The surface covered by this nanobody centred on a short helix and the loop that follows it, flanked by a strand and further loops. It offered hydrophobic patches, acidic side chains and exposed backbone, and belonged to an oxidoreductase molybdopterin-binding domain-containing protein from Mycobacteriaceae. Every structure here was predicted, and every binding outcome was inferred from those predictions without measurement.

Target sequence: MRYSAAHASAVLLFSVGLAAGGGCAGHHNDYLVVRQDSRTLTSFTLRQLQDLPQVEIVTPQSRGAVRQKGPTVHSILDAAGAIDVRSVRIEGRDPAQTFVAAELTDELILNVTKRKTLKLVGTKLDVGRWVRDVTSLVVNP

Starting nanobody: QGQLVESGGGLVQPGGSLRLSCADAGDTFSFSLVAWYRQAPGKERELVARITALGITEYADFVKGRFTISRDNAKSTLYLQMNSLKPEDTAMYYCARNSYDRSRGEYVYYWGQGTRVTVSA

Structure prediction before any mutation:
């Protein structure tokens, strides 16, 4: 069996409709947007992210919480339906950080903070590469 | 990673219908992109339809509204309802799951063994 890039020749994309009617008092920071090929694949609510498998990691380099919990970056990309992932750029308040597929280990997560924001952290990830208030993932930027 | 097992293939006349099923024994089905591919003898494997964990679907152009992909996350089962079948739909149909493979450090498709669909008079 072989994996073939020729599969892309028959791919159709539908527009993602996340606008299930409102009345919610949620903040826009409750969503994570995943993009690929200049298109939005999907947006996640924080509840949808919390419904993904949660991983707890230990971050002794943290000035705050040493134990941090959340979905792995790779599980988020899996759920979004990202394809042919070679790298992902993670964008938020701090300078964007790009990871290759091999770096998307079980120890690279988006932690859901008490303020309902997303923070990119990793067990051995230098704190200078952490990203607060993550709002988007860009596949193969 | 879990095993994907297709069923529901068979011999059907043009214009007929079949419903394919794919059971995924793995524990990541509910969180993964799952898809149907097909391969006719001597041809490249091609996408038929895919559906994300959030239920967003995509279909190949040749489907033209004849097939419907769906999933039941509680049963870890993917479906393909195929209506108005044509002889050119004759192929081996494969279930696939796209997810991160920790041991390889990359994204891969996991494939079932396939179920045969034959459309002939």
């Amino acid at each position: 069996m072989r994996y073939s890039a020729a599969h892309a020749s028959a791919v159709l994309l539908f527009s993602v409709g996340l606008a299930a009617g409102g009345g919610c008092a949620g903040h826009h920071n409750d969503y994570l947007v995943v993009r690929q090929d200049s298109r939005t694949l999907t947006s996640f609510t924080l509840r949808q992210l919390q419904d993904l498998p949660q991983v707890e990691i230990v971050t002794p380099q943290s000035r705050g919480a040493v134990r941090q919990k959340g979905p792995t970056v790779h599980s988020i990309l899996d759920a979004a339906g990202a394809i042919d992932v070679r790298s992902v750029r993670i964008e938020g308040r701090d300078p964007a950080q790009t990871f290759v597929a091999a770096e998307l280990t079980d120890e690279l997560i988006l932690n859901v903070t008490k303020r309902k924001t997303l923070k990119l952290v990793g067990t051995k990830l230098d704190v200078g590469r952490w990203v607060r208030d993550v709002t988007s993932l860009v596949v193969n930027p | 990673q879990g095993q994907l097992v297709e069923s529901g293939g068979g011999l059907v006349q043009p214009g007929g219908s079949l419903r394919l099923s794919c059971a995924d024994a793995g524990d990541t089905f509910s969180f993964s992109l799952v898809a149907w591919y097909r391969q006719a003898p001597g041809k490249e494997r091609e996408l038929v339809a895919r559906i994300t964990a959030l239920g967003i679907t995509e279909y190949a152009d040749f489907v033209k509204g004849r097939f419907t992909i769906s999933r039941d996350n509680a049963k870890s089962t993917l479906y393909l309802q195929m209506n108005s079948l044509k002889p050119e739909d004759t192929a081996m149909y494969y279930c696939a799951r796209n997810s991160y493979d920790r041991s390889r450090g990359e994204y891969v498709y996991y494939w079932g063994q396939g179920t045969r669909v034959t459309v002939s008079a």

Residues are numbered sequentially along each chain, without an antibody scheme. Replacements were always in the binder, and each mutant was made from and compared with the incumbent, the best design up to that point.

## Mutant 1: positions 31 and 33

Phe31→Ile with Leu33→Asn, both in CDR1, underperformed in silico. Phe31 had lain against target Leu52 and Pro53 and shared a backbone hydrogen bond with target Ala79; in a shifted pose, isoleucine kept only Pro53. Asn33 retained target Gly81 but lost Ile83. Reduced hydrophobic coverage probably contributed.

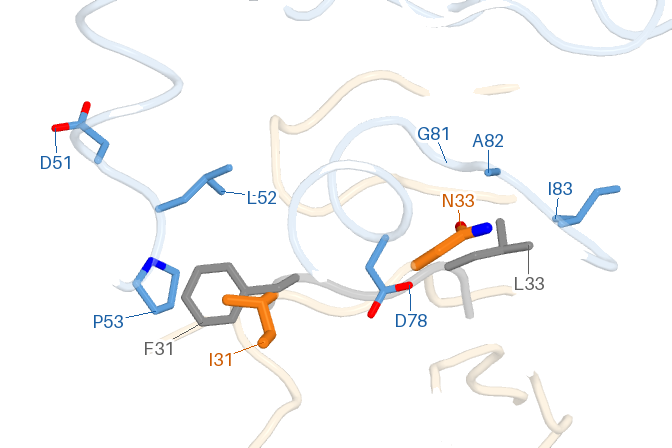
Phe31→Ile and Leu33→Asn (old side chains gray, new orange) beside target Leu52, Pro53 and Ile83 (blue). In every panel, a dashed line is a polar contact in that particular model; the text follows the consensus of the predictions, so the two can differ.

## Mutant 2: positions 105 and 107

Gly105→Asp and Tyr107→Ile in CDR3 were strongly disfavored by the calculation, which found no reliable pose. Gly105 had bonded backbone to backbone with target Ala102. Tyr107 had hydrogen-bonded to target Asp78 and the His74 backbone while touching Leu77 and Val85. Isoleucine has neither its ring nor its hydroxyl.

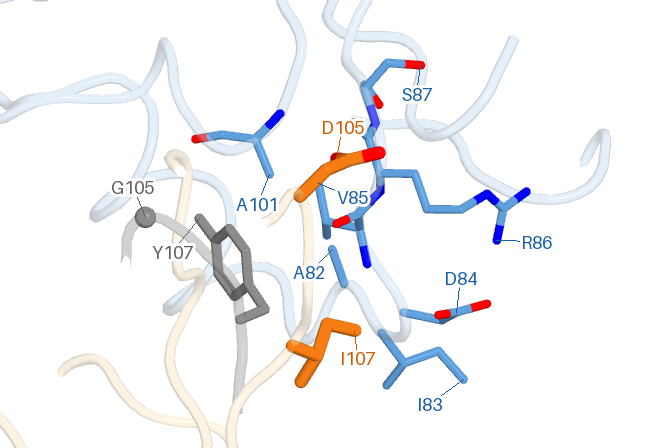
Gly105→Asp and Tyr107→Ile overlaid on the incumbent's pose, near target Val85 and Ala101.

## Mutant 3: positions 31 and 54

Phe31→Val in CDR1 and Leu54→Asn in CDR2 were predicted to destabilize the complex greatly. The mutant could not be placed with confidence. Phe31 had covered target Leu52 and Pro53, and Leu54 target Thr42 and Phe44, so two nonpolar contacts were probably weakened at once.

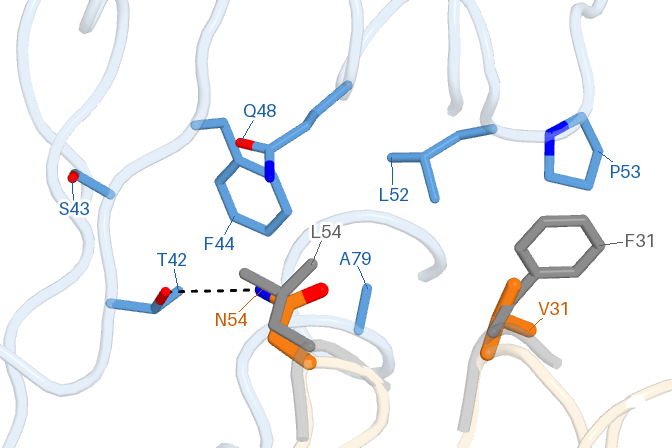
Phe31→Val and Leu54→Asn with target Thr42, Phe44, Leu52 and Pro53.

## Mutant 4: positions 58 and 108

Glu58→Met in CDR2 with Val108→Tyr in CDR3 was computed to be highly unfavorable, leaving no dependable binding mode. Glu58 had rested on target Leu12, and Val108 had no consistent partner. These sparse contacts did not explain so large an effect.

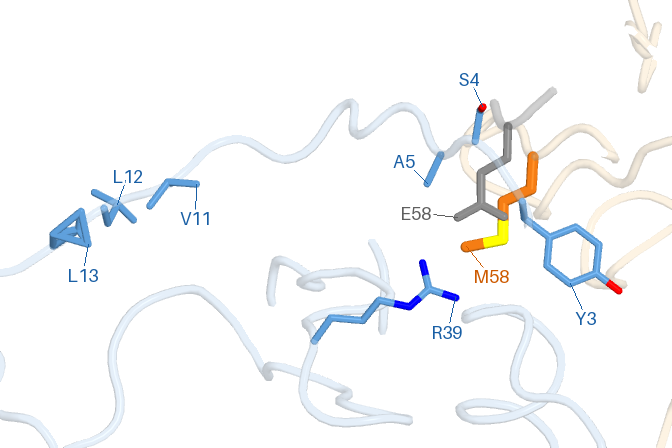
Glu58→Met near target Leu12, Leu13 and Arg39.

## Mutant 5: positions 53 and 105

The calculation disfavored Ala53→Glu in CDR2 combined with Gly105→Asp. The binder adopted a different pose, in which Glu53 formed a salt bridge with target Arg63. That ion pair apparently could not repay the loss of alanine's fit against target Ala79 and glycine's backbone bond to target Ala102.

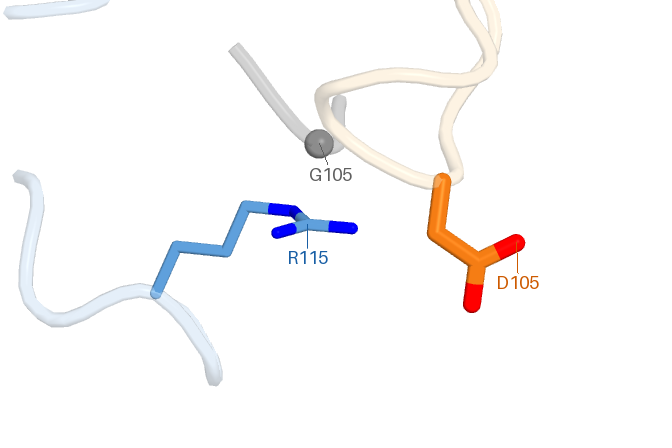
Gly105→Asp near target Arg115, with the old binder overlaid on the new pose.

## Mutant 6: positions 50 and 52

Arg50→Tyr with Thr52→Asn, both in CDR2, outperformed the starting design in silico and became the incumbent. Tyr50 gave up arginine's contact with target Ile83, and Asn52, like threonine, only grazed the surface around target Ala79 and Ala80. The pose shifted, however, adding backbone hydrogen bonds from binder Leu33 to target Asp78 and from binder Ala53 to target Ala79. The benefit may have come from this closer backbone pairing.

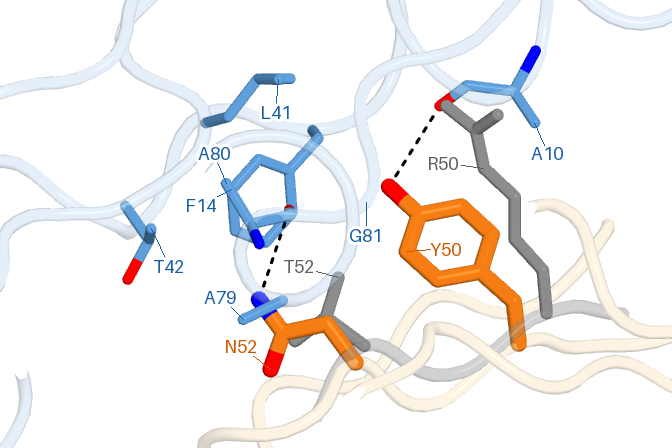
Arg50→Tyr and Thr52→Asn with target Leu41, Thr42, Ala79 and Ala80.

## Mutant 7: positions 99 and 107

Ser99→Ala and Tyr107→Thr in CDR3 underperformed severely in silico, with no credible pose. Ser99 had merely brushed target Asp78, whereas Tyr107 had hydrogen-bonded to it and to the target His74 backbone. Threonine's hydroxyl presumably could not reach as far.

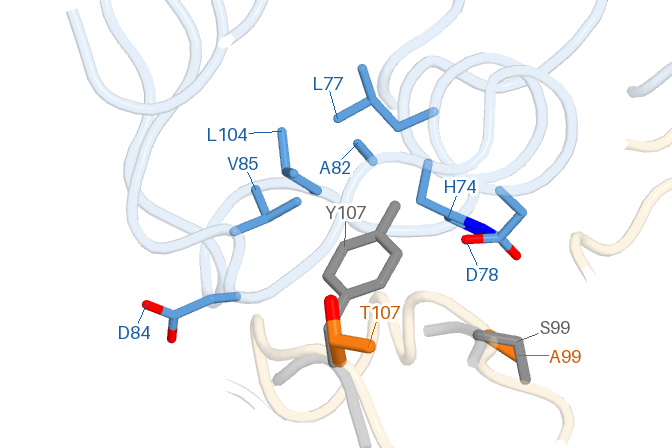
Ser99→Ala and Tyr107→Thr overlaid on the incumbent's pose, with target His74, Asp78 and Val85.

## Mutant 8: positions 56 and 58

Ile56→Phe with Glu58→Asp in CDR2 was computed to be roughly neutral and was not retained. The larger Phe56 settled on target Thr42, while the shorter Asp58 kept target Phe14 but lost Leu13. Binder Leu47 and Tyr50 also met target Leu12, without net advantage.

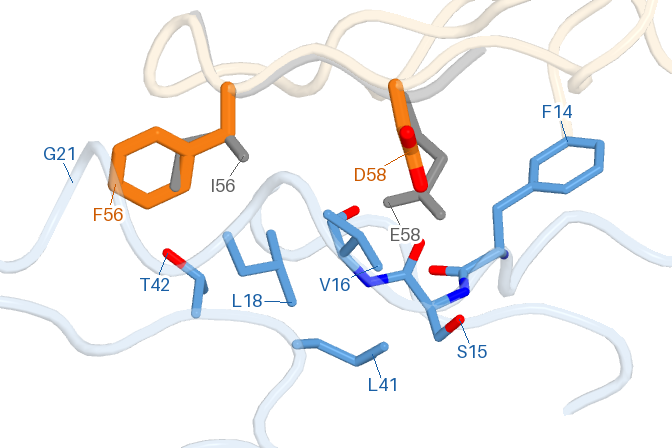
Ile56→Phe and Glu58→Asp near target Phe14 and Thr42, with the old binder overlaid on the new pose.

## Mutant 9: positions 105 and 109

Gly105→Met and Tyr109→Trp in CDR3 were predicted to stabilize the complex, and both were carried forward. Methionine exchanged glycine's backbone bond with target Ala102 for packing against that residue. Tryptophan lay on target Ile83, which tyrosine had scarcely reached. Added nonpolar contact was a plausible cause, though neither replacement was isolated.

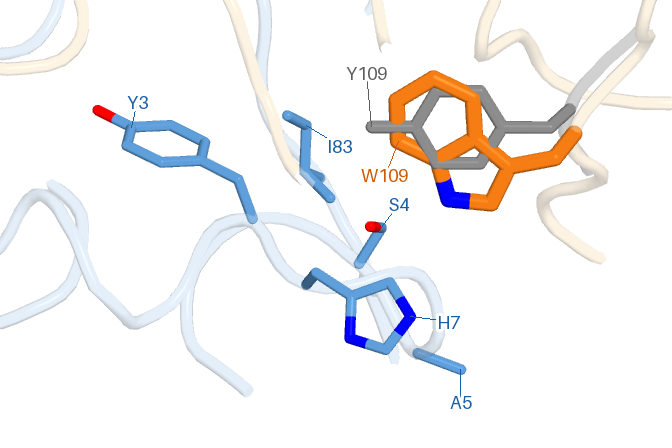
Tyr109→Trp with target Tyr3 and Ile83.

## Mutant 10: positions 33 and 109

Leu33→Tyr together with Trp109→Leu was disfavored by the calculation. Tyr33 preserved leucine's contacts and reached target Ile83, while Leu109 left that residue and only skimmed target Ala5. Binder Asn98 gained a hydrogen bond to the target Ala82 backbone. Either the bulk of tyrosine or the missing indole could have been responsible.

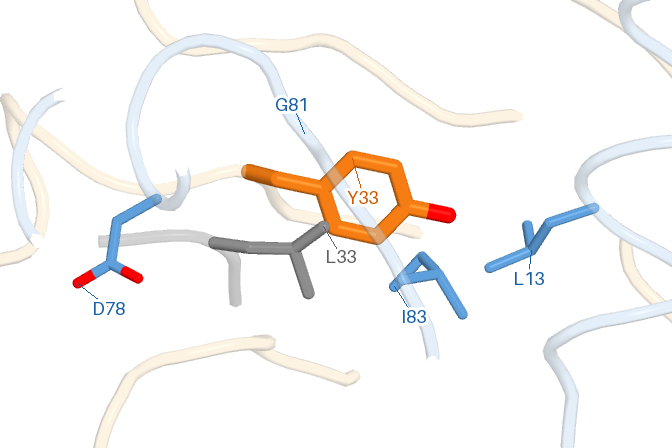
Leu33→Tyr with target Asp78, Gly81 and Ile83.

## Mutant 11: positions 32 and 58

Ser32→Ala in CDR1 with Glu58→Asp underperformed in silico. Binder residue 32 remained at the margin of target Asp78. Glu58 had lacked a steady partner, whereas Asp58 touched target Phe14 and hydrogen-bonded to its backbone. The contacts left the decline unexplained.

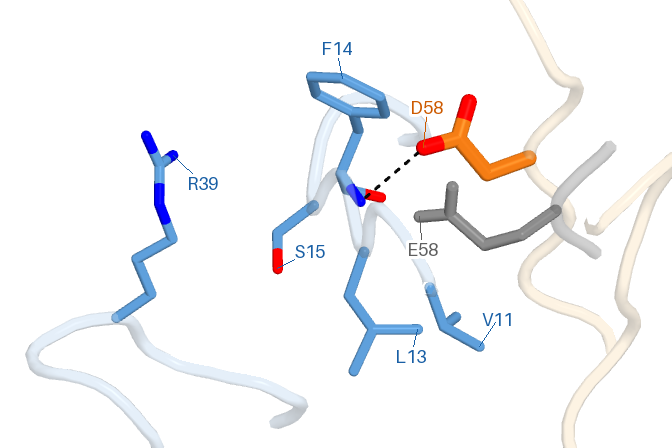
Glu58→Asp near target Leu13, Phe14 and Arg39.

## Mutant 12: positions 54 and 98

Leu54→Ser in CDR2 and Asn98→Leu in CDR3 were computed to be very unfavorable, and no trustworthy pose emerged. Leu54 had spanned target Thr42, Phe44 and Gln48, while Asn98 had only skirted the target loop at Ala82 to Asp84. A small polar serine probably left leucine's patch uncovered.

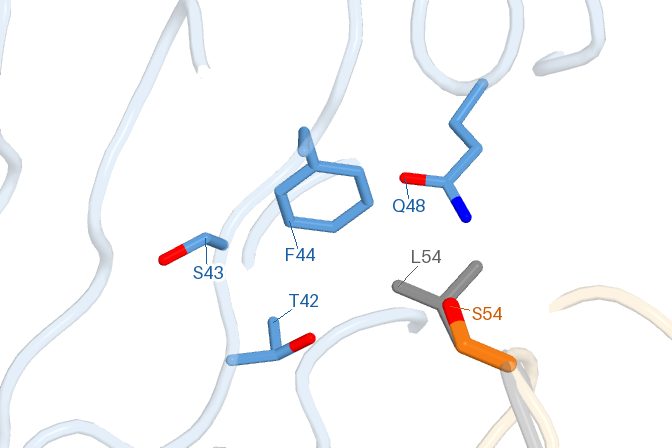
Leu54→Ser overlaid on the incumbent's pose, with target Thr42, Phe44 and Gln48.

## Mutant 13: positions 58 and 107

The calculation heavily disfavored Glu58→Asp with Tyr107→Ile. Glu58 had held no lasting contact, but Tyr107 had engaged target His74, Asp78 and Val85. As with both earlier mutants lacking this tyrosine, the pose became unreliable, which implicated its loss whatever the accompanying replacement.

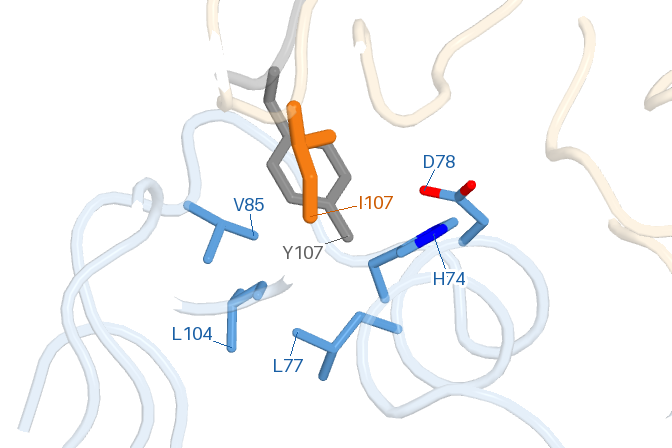
Tyr107→Ile with target His74, Asp78 and Val85.

## Mutant 14: positions 30 and 50

Ser30→Arg in CDR1 with the reversion Tyr50→Arg was favored by the calculation and became the incumbent. Neither residue at binder position 30 made steady contact. In a shifted pose, Arg50 sat close to target Arg39, which tyrosine had lightly touched. Like charges ordinarily repel, so these contacts did not account for the gain.

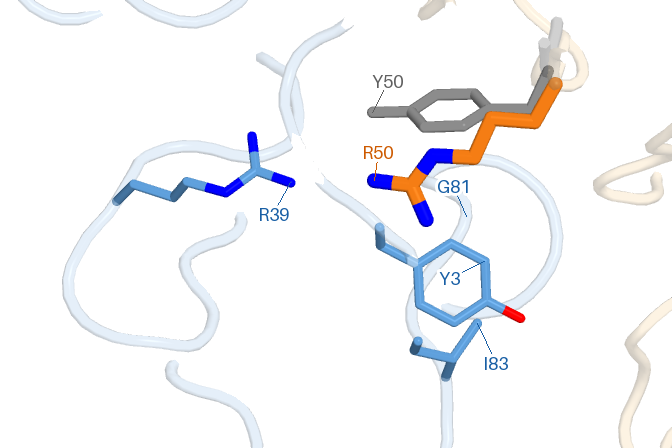
Tyr50→Arg with target Arg39, Gly81 and Ile83.

## Mutant 15: positions 99 and 109

Ser99→Thr and Trp109→Leu left predicted stability about unchanged, and the incumbent stood. Threonine, like serine, hardly met target Asp78. Leu109 lost target Ile83 and grazed Tyr3, while binder Asn98 gained a possibly compensating bond to the target Ala82 backbone. This tolerance of leucine suggested that Tyr33 had been the liability in mutant 10.

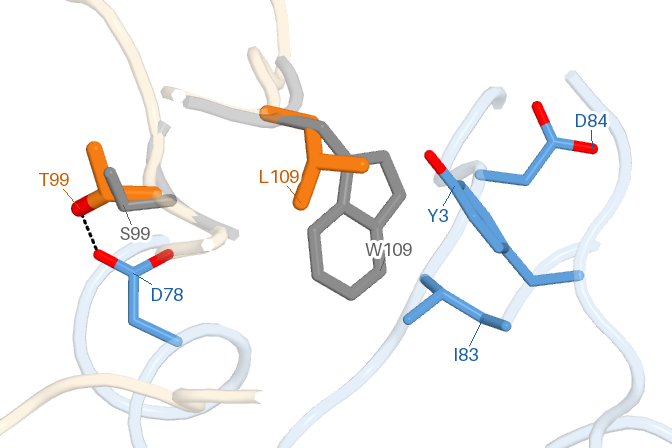
Ser99→Thr and Trp109→Leu with target Tyr3, Asp78 and Ile83.

## Mutant 16: positions 33 and 54

Leu33→Ile and Leu54→Val were predicted to destabilize the complex. Ile33 kept the contacts with target Asp78 and Gly81, but Val54 lost target Thr42, retaining Phe44 and Gln48. The pose shifted, and binder Asn98 bonded to the target Asp84 backbone. Valine may have been too short, although β-branching at either position could also have mattered.

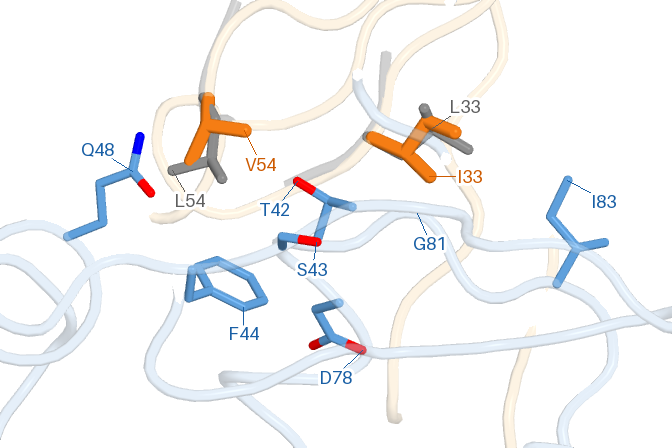
Leu33→Ile and Leu54→Val with target Thr42, Phe44, Asp78 and Gly81.

## Mutant 17: positions 105 and 109

The reversions Met105→Gly and Trp109→Tyr roughly matched the incumbent in silico and were not adopted. In a shifted pose, glycine traded packing on target Ala102 for a backbone bond, and tyrosine largely withdrew from target Ile83. The advantage seen in mutant 9 thus appeared to depend on the surrounding sequence.

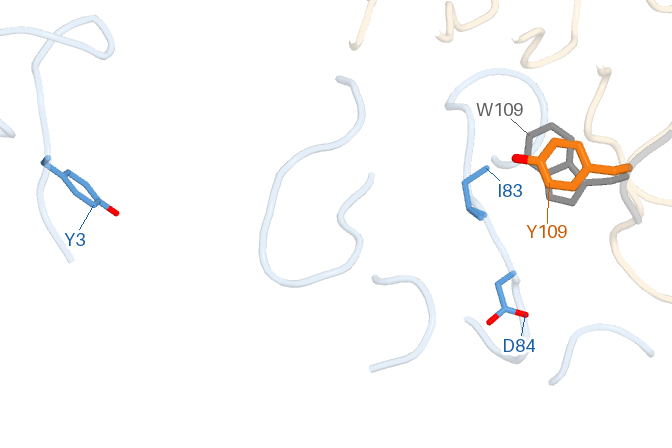
Trp109→Tyr with target Tyr3, Ile83 and Asp84.

## The resulting design

Mutant 14 was the best overall, far outperforming the start in silico with a confidently predicted interface. It differed from the start by Ser30→Arg, Thr52→Asn, Gly105→Met and Tyr109→Trp.

Final nanobody: QGQLVESGGGLVQPGGSLRLSCADAGDTFRFSLVAWYRQAPGKERELVARINALGITEYADFVKGRFTISRDNAKSTLYLQMNSLKPEDTAMYYCARNSYDRSRMEYVWYWGQGTRVTVSA

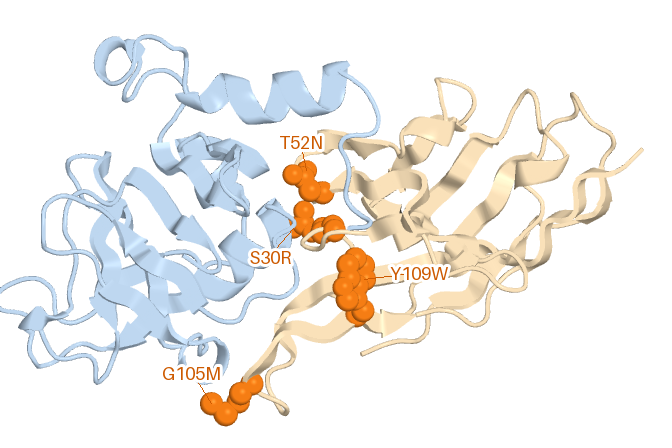
The final complex, with the target pale blue, the binder pale orange and side chains that differ from the start as orange spheres.

The predictions favored a binder that paired its backbone with target Asp78 and Ala79, through binder positions 31, 33 and 53, and anchored side chains around them. Because replacements came in pairs, individual roles were inferred. The clearest preferences were for Tyr107, with its ring and hydroxyl at target His74, Asp78 and Val85; Leu54, long and nonpolar enough to span target Thr42, Phe44 and Gln48; and the aromatic Phe31 over target Leu52 and Pro53.

In the favored model, binder Leu33 and the small Ala53 fitted against target Gly81 and Ala79. Binder Asn52 hydrogen-bonded to the target Ala80 backbone, and binder Glu58 formed a salt bridge with target Arg39. Binder Tyr100 lay on target His74 and Leu104, and binder Arg102 paired with target Asp106, but neither was varied. Binder positions 105 and 109 were more permissive, accepting glycine or methionine and tyrosine, tryptophan or leucine, respectively.

The predictions argued against replacing Tyr107, shrinking Phe31, or making Leu54 shorter or polar. Less directly, they disfavored exchanging Leu33 or placing acidic side chains at binder positions 53 and 105.